Q: The target is an AlpA family transcriptional regulator from Acinetobacter: MTLKEQYARVKQLASAPSTPEKIYTVKTGENAGMKRKVSAKPERVGLLPVSEKTIWEWVRQGKFPKPIKVSANVTVWRLSEIQAWMEEKGMGVSQ

The starting design is an antibody Fv: VH: QVQLVQSGAEVKKPGASVKVSCKAFGYTFTDFYIHWVRQAPGQGLEWVGWIDPEDGETNYAQKFQGRVTMTRDTSISTAYMELSRLRSDDTAVYYCARGWKLPFLLVIWGQGTMVTVSS VL: DIQMTQSPSSVSASVGDRVTIACRASESVSFHLNWYQQRPGKAPQLLIYAAFFVLSGVPSRFSGSGSGTDFTLTINSLQPEDFATYYCQQYRYYRLTFGGGTKLEIK

Computed backbone of the complex, before any changes:
Amino acid sequence: MTLKEQYARVKQLASAPSTPEKIYTVKTGENAGMKRKVSAKPERVGLLPVSEKTIWEWVRQGKFPKPIKVSANVTVWRLSEIQAWMEEKGMGVSQ
Amino acid sequence: QVQLVQSGAEVKKPGASVKVSCKAFGYTFTDFYIHWVRQAPGQGLEWVGWIDPEDGETNYAQKFQGRVTMTRDTSISTAYMELSRLRSDDTAVYYCARGWKLPFLLVIWGQGTMVTVSS
Amino acid sequence: DIQMTQSPSSVSASVGDRVTIACRASESVSFHLNWYQQRPGKAPQLLIYAAFFVLSGVPSRFSGSGSGTDFTLTINSLQPEDFATYYCQQYRYYRLTFGGGTKLEIK
């Protein structure tokens, strides 16, 4: 059996609620006054039921495993560290 | 030690109601959801719903909407499940289980409460 | 609510065997699937969560795989203590649904 270390990006860890289609009037710029359509977006369900913003805030506060920056545009977490964090919180093992 | 202790067995007539209690020990009661799961004799597990003890928010399985009410008393770290208009097919062991608010890890379970509904 | 179908409903096996249990969801649950073991007369015990995370303290012979609608629990080199009933359980929309169970019996 080989090592099962896997990595996740923030979009795989975080969730986002569905958003409905909406139509709005552009407020600024050369297109001001024009109608725009923002397509409906389906719910995105990641490992944790929290937003990407929440994940990054937890990282900033030191309350979540630190990510690994692979490149300028690619940041990942070790799933083994995410698992340990979840079990620490969900099991209350620090007591 | 973390544990959930449930009230004793109940025998009810069809049409009655039953209220089962689940007292939490060894942890901060409001930090975790309490789930209720039942199991009819010889049958599988069936989720009834959860309550968030922090604010009392509930979520019930569709099958139980309108018949179940989950409440809690944070002063005594106790959750309750009341099931009304009982039928013979509500005969089951009813478990409470502690679930983490994020990915619902149901690791700590109560001992179960047998509810028998006989005509 | 999302329906979970387990197969087979029962399986007979011997110590040392490899056993595979399947679970199918009526719609995608992504990775939001848990596996439980239940011994007779006991409350269920969590084995695997998020489809593939084996809970700390669970023997390494247990593994889980799958995503979306099709999931598998595998027990490699079956031990006497593994004869029990196994349940899958989804939690995608903060609402839980259990599969019907798979009873693993000694041959």

How does it sit on the target?

A: The heavy CDR3 lies against target Pro49, Val50, Trp58 and the helix spanning Met86 to Met91. The light CDR2 meets target Leu47, Leu79, Gln83, Met86 and Glu87, while light CDR1 and CDR3 reach the loop from Glu43 to Pro49. All structures and outcomes here come from computation, not measurement. Numbering is sequential along each chain, and residues marked heavy or light are the antibody's.

Q: If we make light His32Tyr and light Leu55Arg, do we lose affinity?

A: No, we are predicted to gain it, and this candidate becomes the current lead. Light Tyr32 keeps the contacts with target Val45 and Gly46, and its longer reach adds a hydrogen bond to Ser15. Light residue 55 shifts from target Glu87 to Met91, and the heavy chain gains contacts at target Gly92 and Val93. Neither swap can be credited alone.

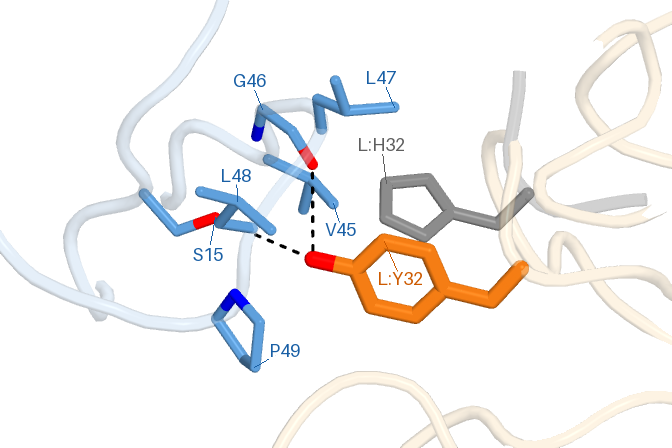
Light His32Tyr, old side chain gray and new orange, with target Ser15, Val45 and Gly46 in blue. In every panel, a dashed line is a polar contact in that particular model; the text goes by what most predictions agree on, which may be fewer bonds.

Q: Is binding enhanced by heavy Phe32Ser?

A: No, predicted binding is greatly diminished. This CDR1 ring rests on target Gly90, Val93 and Ser94, a surface serine is probably too small to cover. The candidate has no reliable placement on the target.

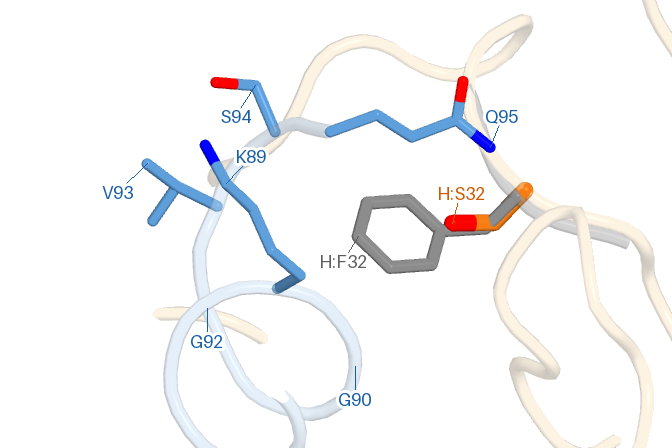
Heavy Phe32Ser laid onto the earlier design's pose, beside target Gly90, Val93 and Ser94.

Q: Is binding lost with heavy Pro103Val?

A: No, a gain is predicted, and the swap carries forward. In CDR3, proline touches target Leu48 and Met86. Valine keeps only Met86, but neighbouring heavy Leu102 now reaches target Trp85. Removing proline's backbone constraint may let the loop settle better.

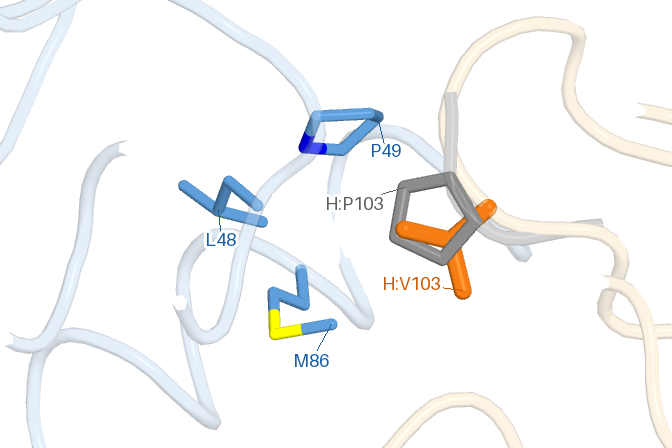
Heavy Pro103Val beside target Leu48, Pro49 and Met86.

Q: If we make heavy Leu102Val and light Phe52Tyr, do we lose affinity?

A: Yes, predicted affinity falls. The shorter heavy Val102 trades target Pro49 and Trp85 for Trp58, while light residue 52, in CDR2, moves from target Leu47 to Leu3. Light Phe53 also loses target Leu79. Poorer hydrophobic packing is plausible, though either swap could be responsible.

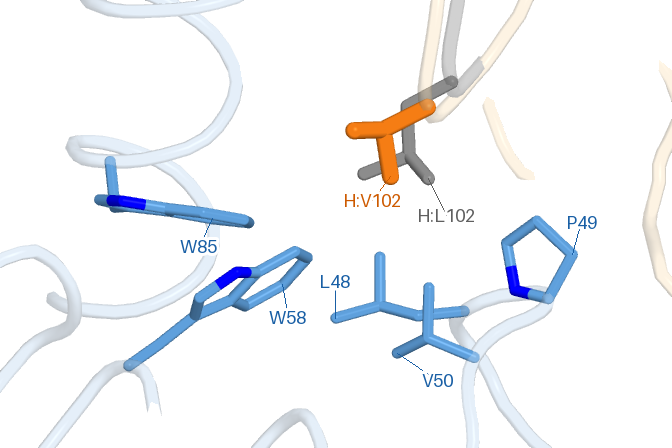
Heavy Leu102Val among target Pro49, Trp58 and Trp85.

Q: Is binding enhanced by light Phe53Gln with light Arg55Lys?

A: No, it drops sharply in the prediction, with no dependable arrangement of the complex. In the current lead, light Phe53 fits among target Leu47, Leu79, Gln83 and Met86, and light Arg55 lies on Met91. Polar glutamine seems ill suited to that greasy patch, but its effect isn't separated from lysine's.

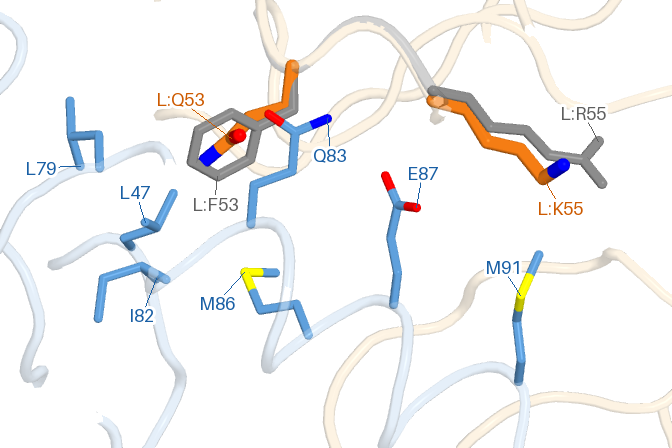
Light Phe53Gln and Arg55Lys near target Leu47, Leu79, Met86 and Met91.

Q: Is binding lost with light Tyr49Ile?

A: Yes, modelled binding declines. This framework tyrosine lies against target Met86, Glu87 and Met91 and hydrogen-bonds to Glu87 and the Gln83 backbone. Isoleucine, lacking both ring and hydroxyl, retains only packing against Glu87.

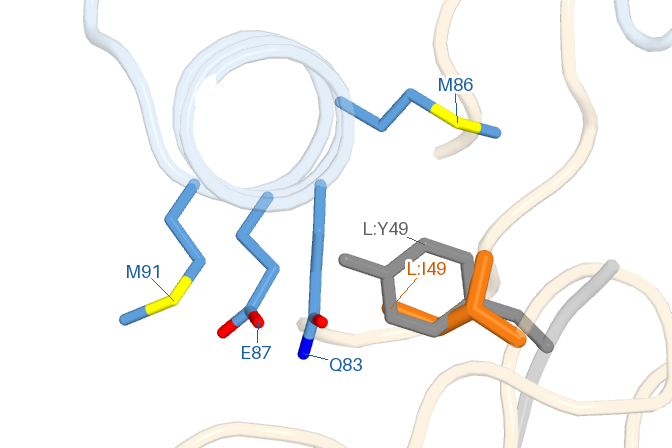
Light Tyr49Ile beside target Gln83, Met86, Glu87 and Met91.

Q: If we make light Phe52Met and light Arg92Gly, do we lose affinity?

A: Yes, computed affinity falls. Methionine only grazes target Leu47, where the ring sits in the current lead, and glycine removes the light CDR3 salt bridge to target Glu43. This pair alone can't tell us which loss matters.

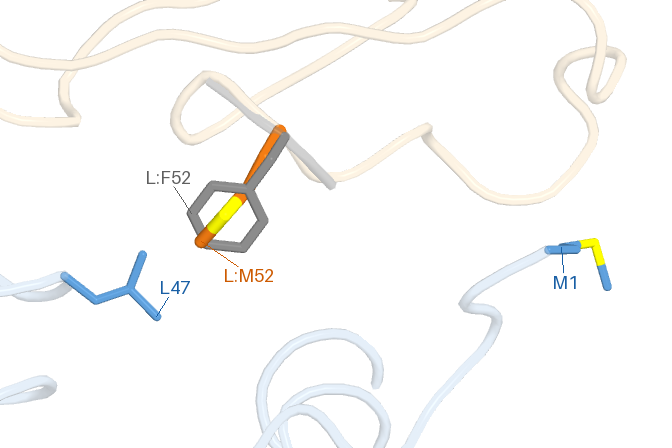
Light Phe52Met with target Met1 and Leu47.

Q: Is binding enhanced by heavy Asp31Tyr with heavy Phe32Gln?

A: No, it is predicted to diminish. Heavy Tyr31 gives up aspartate's hydrogen bond to the target Gln95 backbone, and heavy Gln32 leaves Gly90 and merely brushes Lys89. New contacts elsewhere with target Gly90 and Met91 apparently don't compensate.

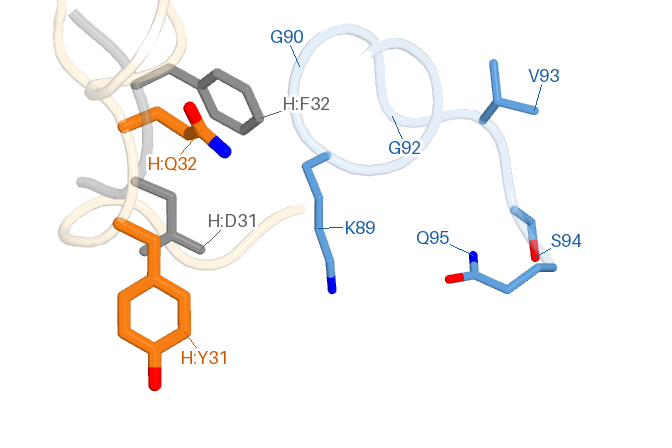
Heavy Asp31Tyr and Phe32Gln near target Lys89, Gly90 and Gln95.

Q: Is binding lost with heavy Val107Pro?

A: No, predicted binding improves, making this the current lead. Both residues contact target Met91 from the end of CDR3. Light Tyr32 gains a hydrogen bond to the target Leu48 backbone, while light Tyr49 loses one to the Gln83 backbone. That exchange doesn't clearly explain the gain; proline may steady the loop.

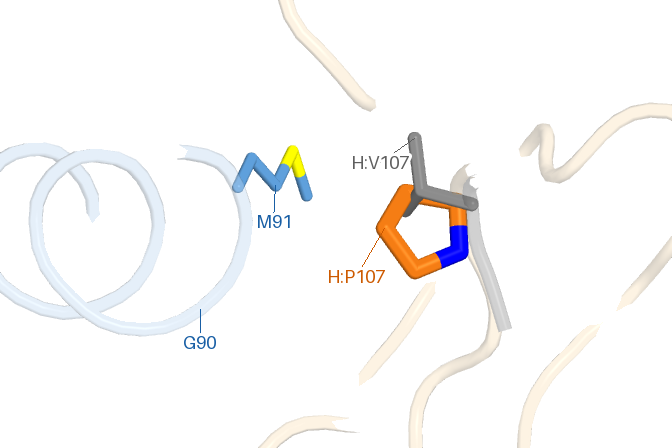
Heavy Val107Pro beside target Gly90 and Met91.

Q: If we make light Phe52Met alone, do we lose affinity?

A: No, predicted affinity is kept, and the current lead stays. Contact with target Leu47 fades, but light Phe31 takes it up. This suggests that losing light Arg92 is what hurts the earlier pair, although the lead has changed since.

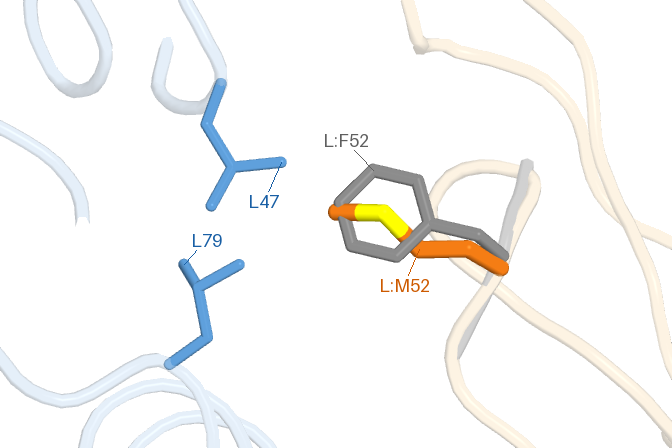
Light Phe52Met near target Leu47 and Leu79.

Q: Is binding enhanced by heavy Asp31Ile with light Phe53Thr?

A: No, expected binding is far weaker, and the antibody's position becomes uncertain. Heavy Asp31 normally engages target Ser94 and Gln95, while threonine is probably too small to fill the light Phe53 site between target Leu47 and Met86. Both candidates lacking that ring fare very badly, which implicates it without isolating it.

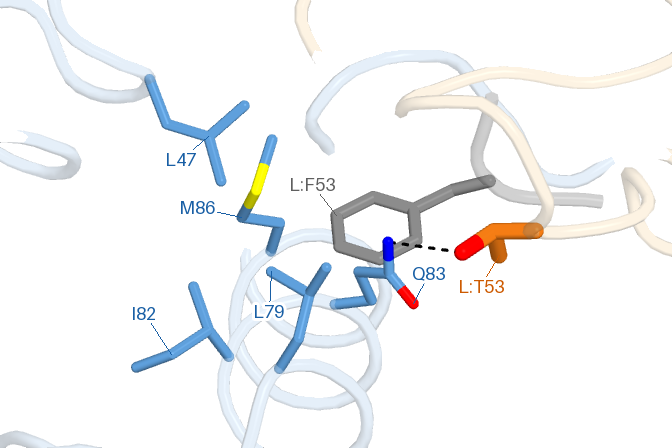
Light Phe53Thr among target Leu47, Leu79, Gln83 and Met86.

Q: Is binding lost with light Phe52Ile?

A: No, it's preserved in the prediction, though the swap isn't carried forward. Isoleucine makes no lasting target contact, and light Phe31 again covers target Leu47, so this ring appears dispensable.

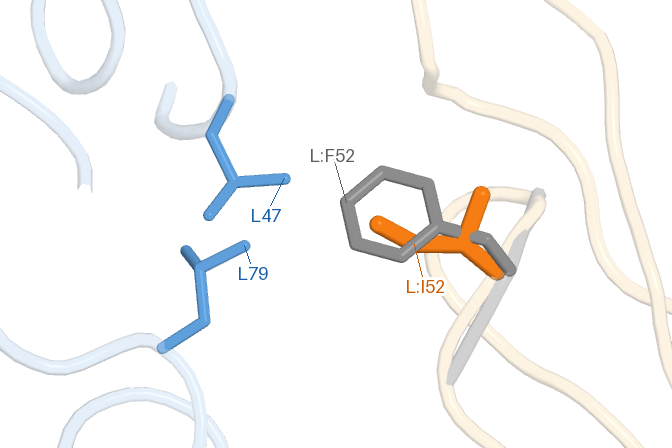
Light Phe52Ile near target Leu47 and Leu79.

Q: If we make heavy Leu102Asp, do we lose affinity?

A: Yes, modelled affinity falls. Leucine nestles against target Pro49, Trp58 and Trp85, whereas aspartate only skims Pro49, Val50 and Trp58. These nonpolar surfaces probably offer a carboxylate little in return for shedding water.

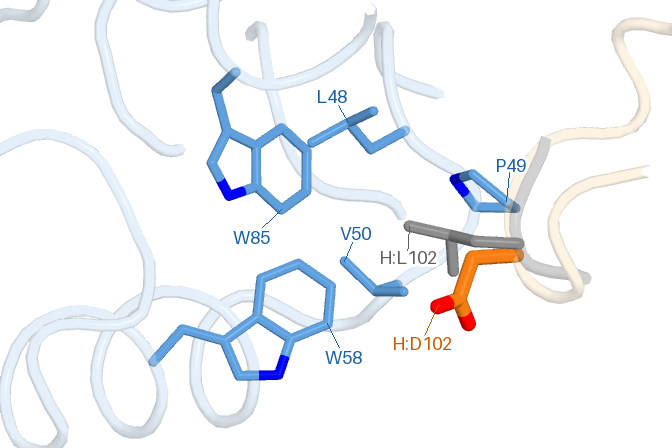
Heavy Leu102Asp among target Pro49, Val50, Trp58 and Trp85.

Q: Is binding enhanced by heavy Phe32Asp?

A: No, predicted binding is diminished. The ring's packing against target Gly90, Val93 and Ser94 disappears, and heavy Tyr27 and Thr28 let go of Val93 too. Together with the serine and glutamine candidates, this suggests that the ring helps hold the target's tail against CDR1.

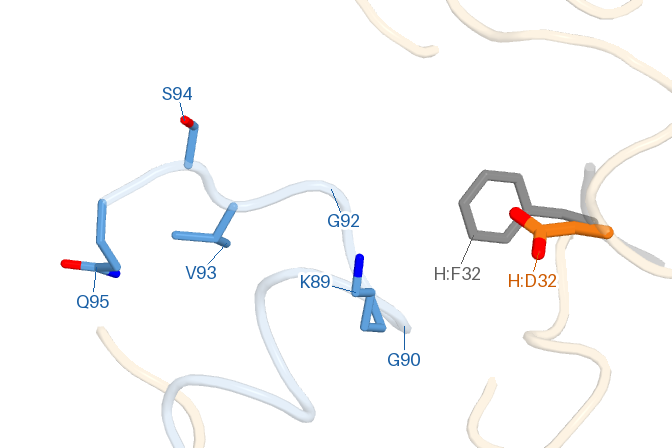
Heavy Phe32Asp beside target Gly90, Val93 and Ser94.

Q: Is binding lost with light Tyr32Trp?

A: No, computed binding is preserved, and the current lead stands. Tryptophan drops the hydrogen bond to target Ser15 but still covers Val45 and Pro49. It bonds to the backbone at Gly46 and Leu47, where tyrosine uses Gly46 and Leu48.

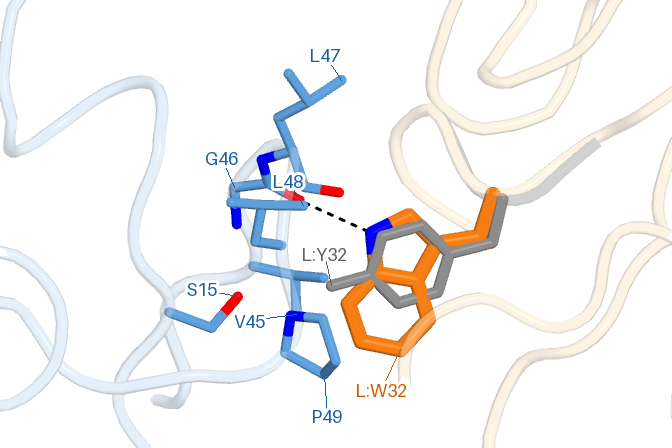
Light Tyr32Trp with target Ser15 and the loop from Val45 to Pro49.

Q: If we make heavy Val103Pro, do we lose affinity?

A: Yes, predicted affinity falls. Restoring proline loses the contact with target Met86, and heavy Leu102 slips off Trp85. This mirrors the forward swap and supports the idea that valine helps position its neighbour.

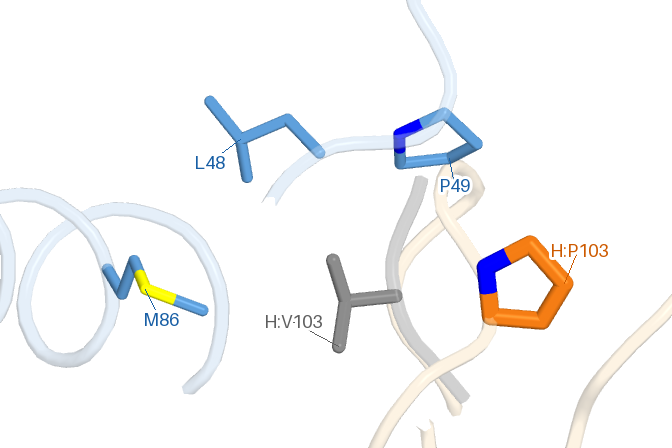
Heavy Val103Pro beside target Leu48, Pro49 and Met86.

Q: Is binding enhanced by light Tyr32Asp?

A: No, it is essentially unaltered in the prediction, so tyrosine stays. Aspartate keeps none of the contacts with target Ser15 or the Val45 to Pro49 loop, and light Ser30 loses its bond to Val45. The contacts don't explain this tolerance.

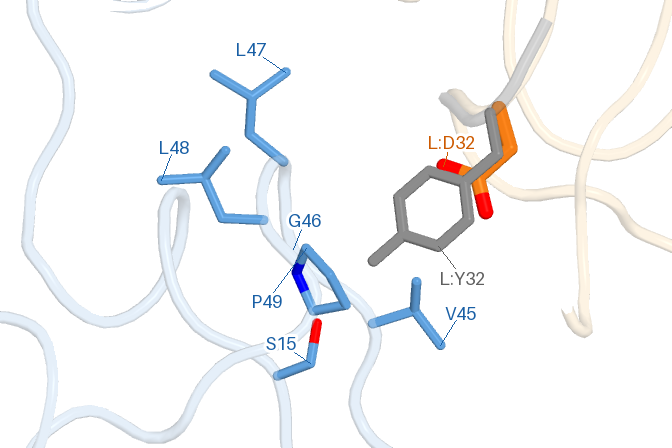
Light Tyr32Asp with target Ser15, Val45 and Pro49.

Q: Which candidate is best overall?

A: The one combining light His32Tyr and Leu55Arg with heavy Pro103Val and Val107Pro. Its interface is confidently modelled, and its predicted binding is far better than the starting design's.

Its sequence is: VH: QVQLVQSGAEVKKPGASVKVSCKAFGYTFTDFYIHWVRQAPGQGLEWVGWIDPEDGETNYAQKFQGRVTMTRDTSISTAYMELSRLRSDDTAVYYCARGWKLVFLLPIWGQGTMVTVSS VL: DIQMTQSPSSVSASVGDRVTIACRASESVSFYLNWYQQRPGKAPQLLIYAAFFVRSGVPSRFSGSGSGTDFTLTINSLQPEDFATYYCQQYRYYRLTFGGGTKLEIK

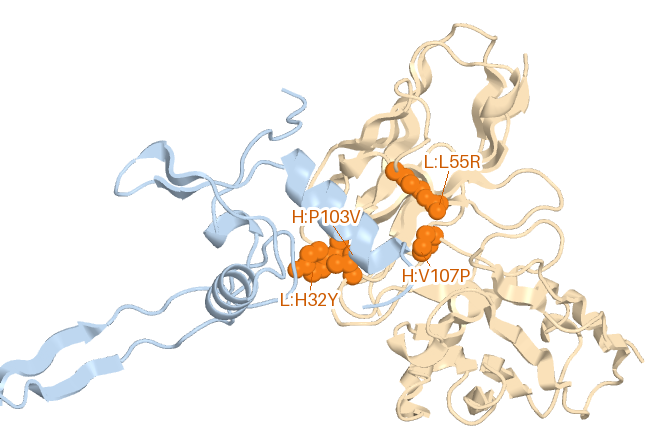
The whole final complex, target pale blue and binder pale orange, with side chains that differ from the start as orange spheres.

Q: What does this target want from a binder?

A: The predictions favor hydrophobic coverage of the target's last helix, its tail and the nearby loop. That means an aromatic ring at heavy 32 over target Gly90 and Val93, leucine at heavy 102 against Pro49, Trp58 and Trp85, and probably phenylalanine at light 53 between Leu47 and Met86. Heavy CDR3 does better with valine at 103 and proline at 107, so proline's value depends on where it sits.

They also favor light Tyr49, which combines packing with hydrogen bonds to target Gln83 and Glu87, and probably light Arg92 opposite Glu43. Light 32 and 52 tolerate the single swaps tried, and light Arg55's own contribution remains unresolved. Avoid small or polar replacements at the hydrophobic anchors, and proline at heavy 103.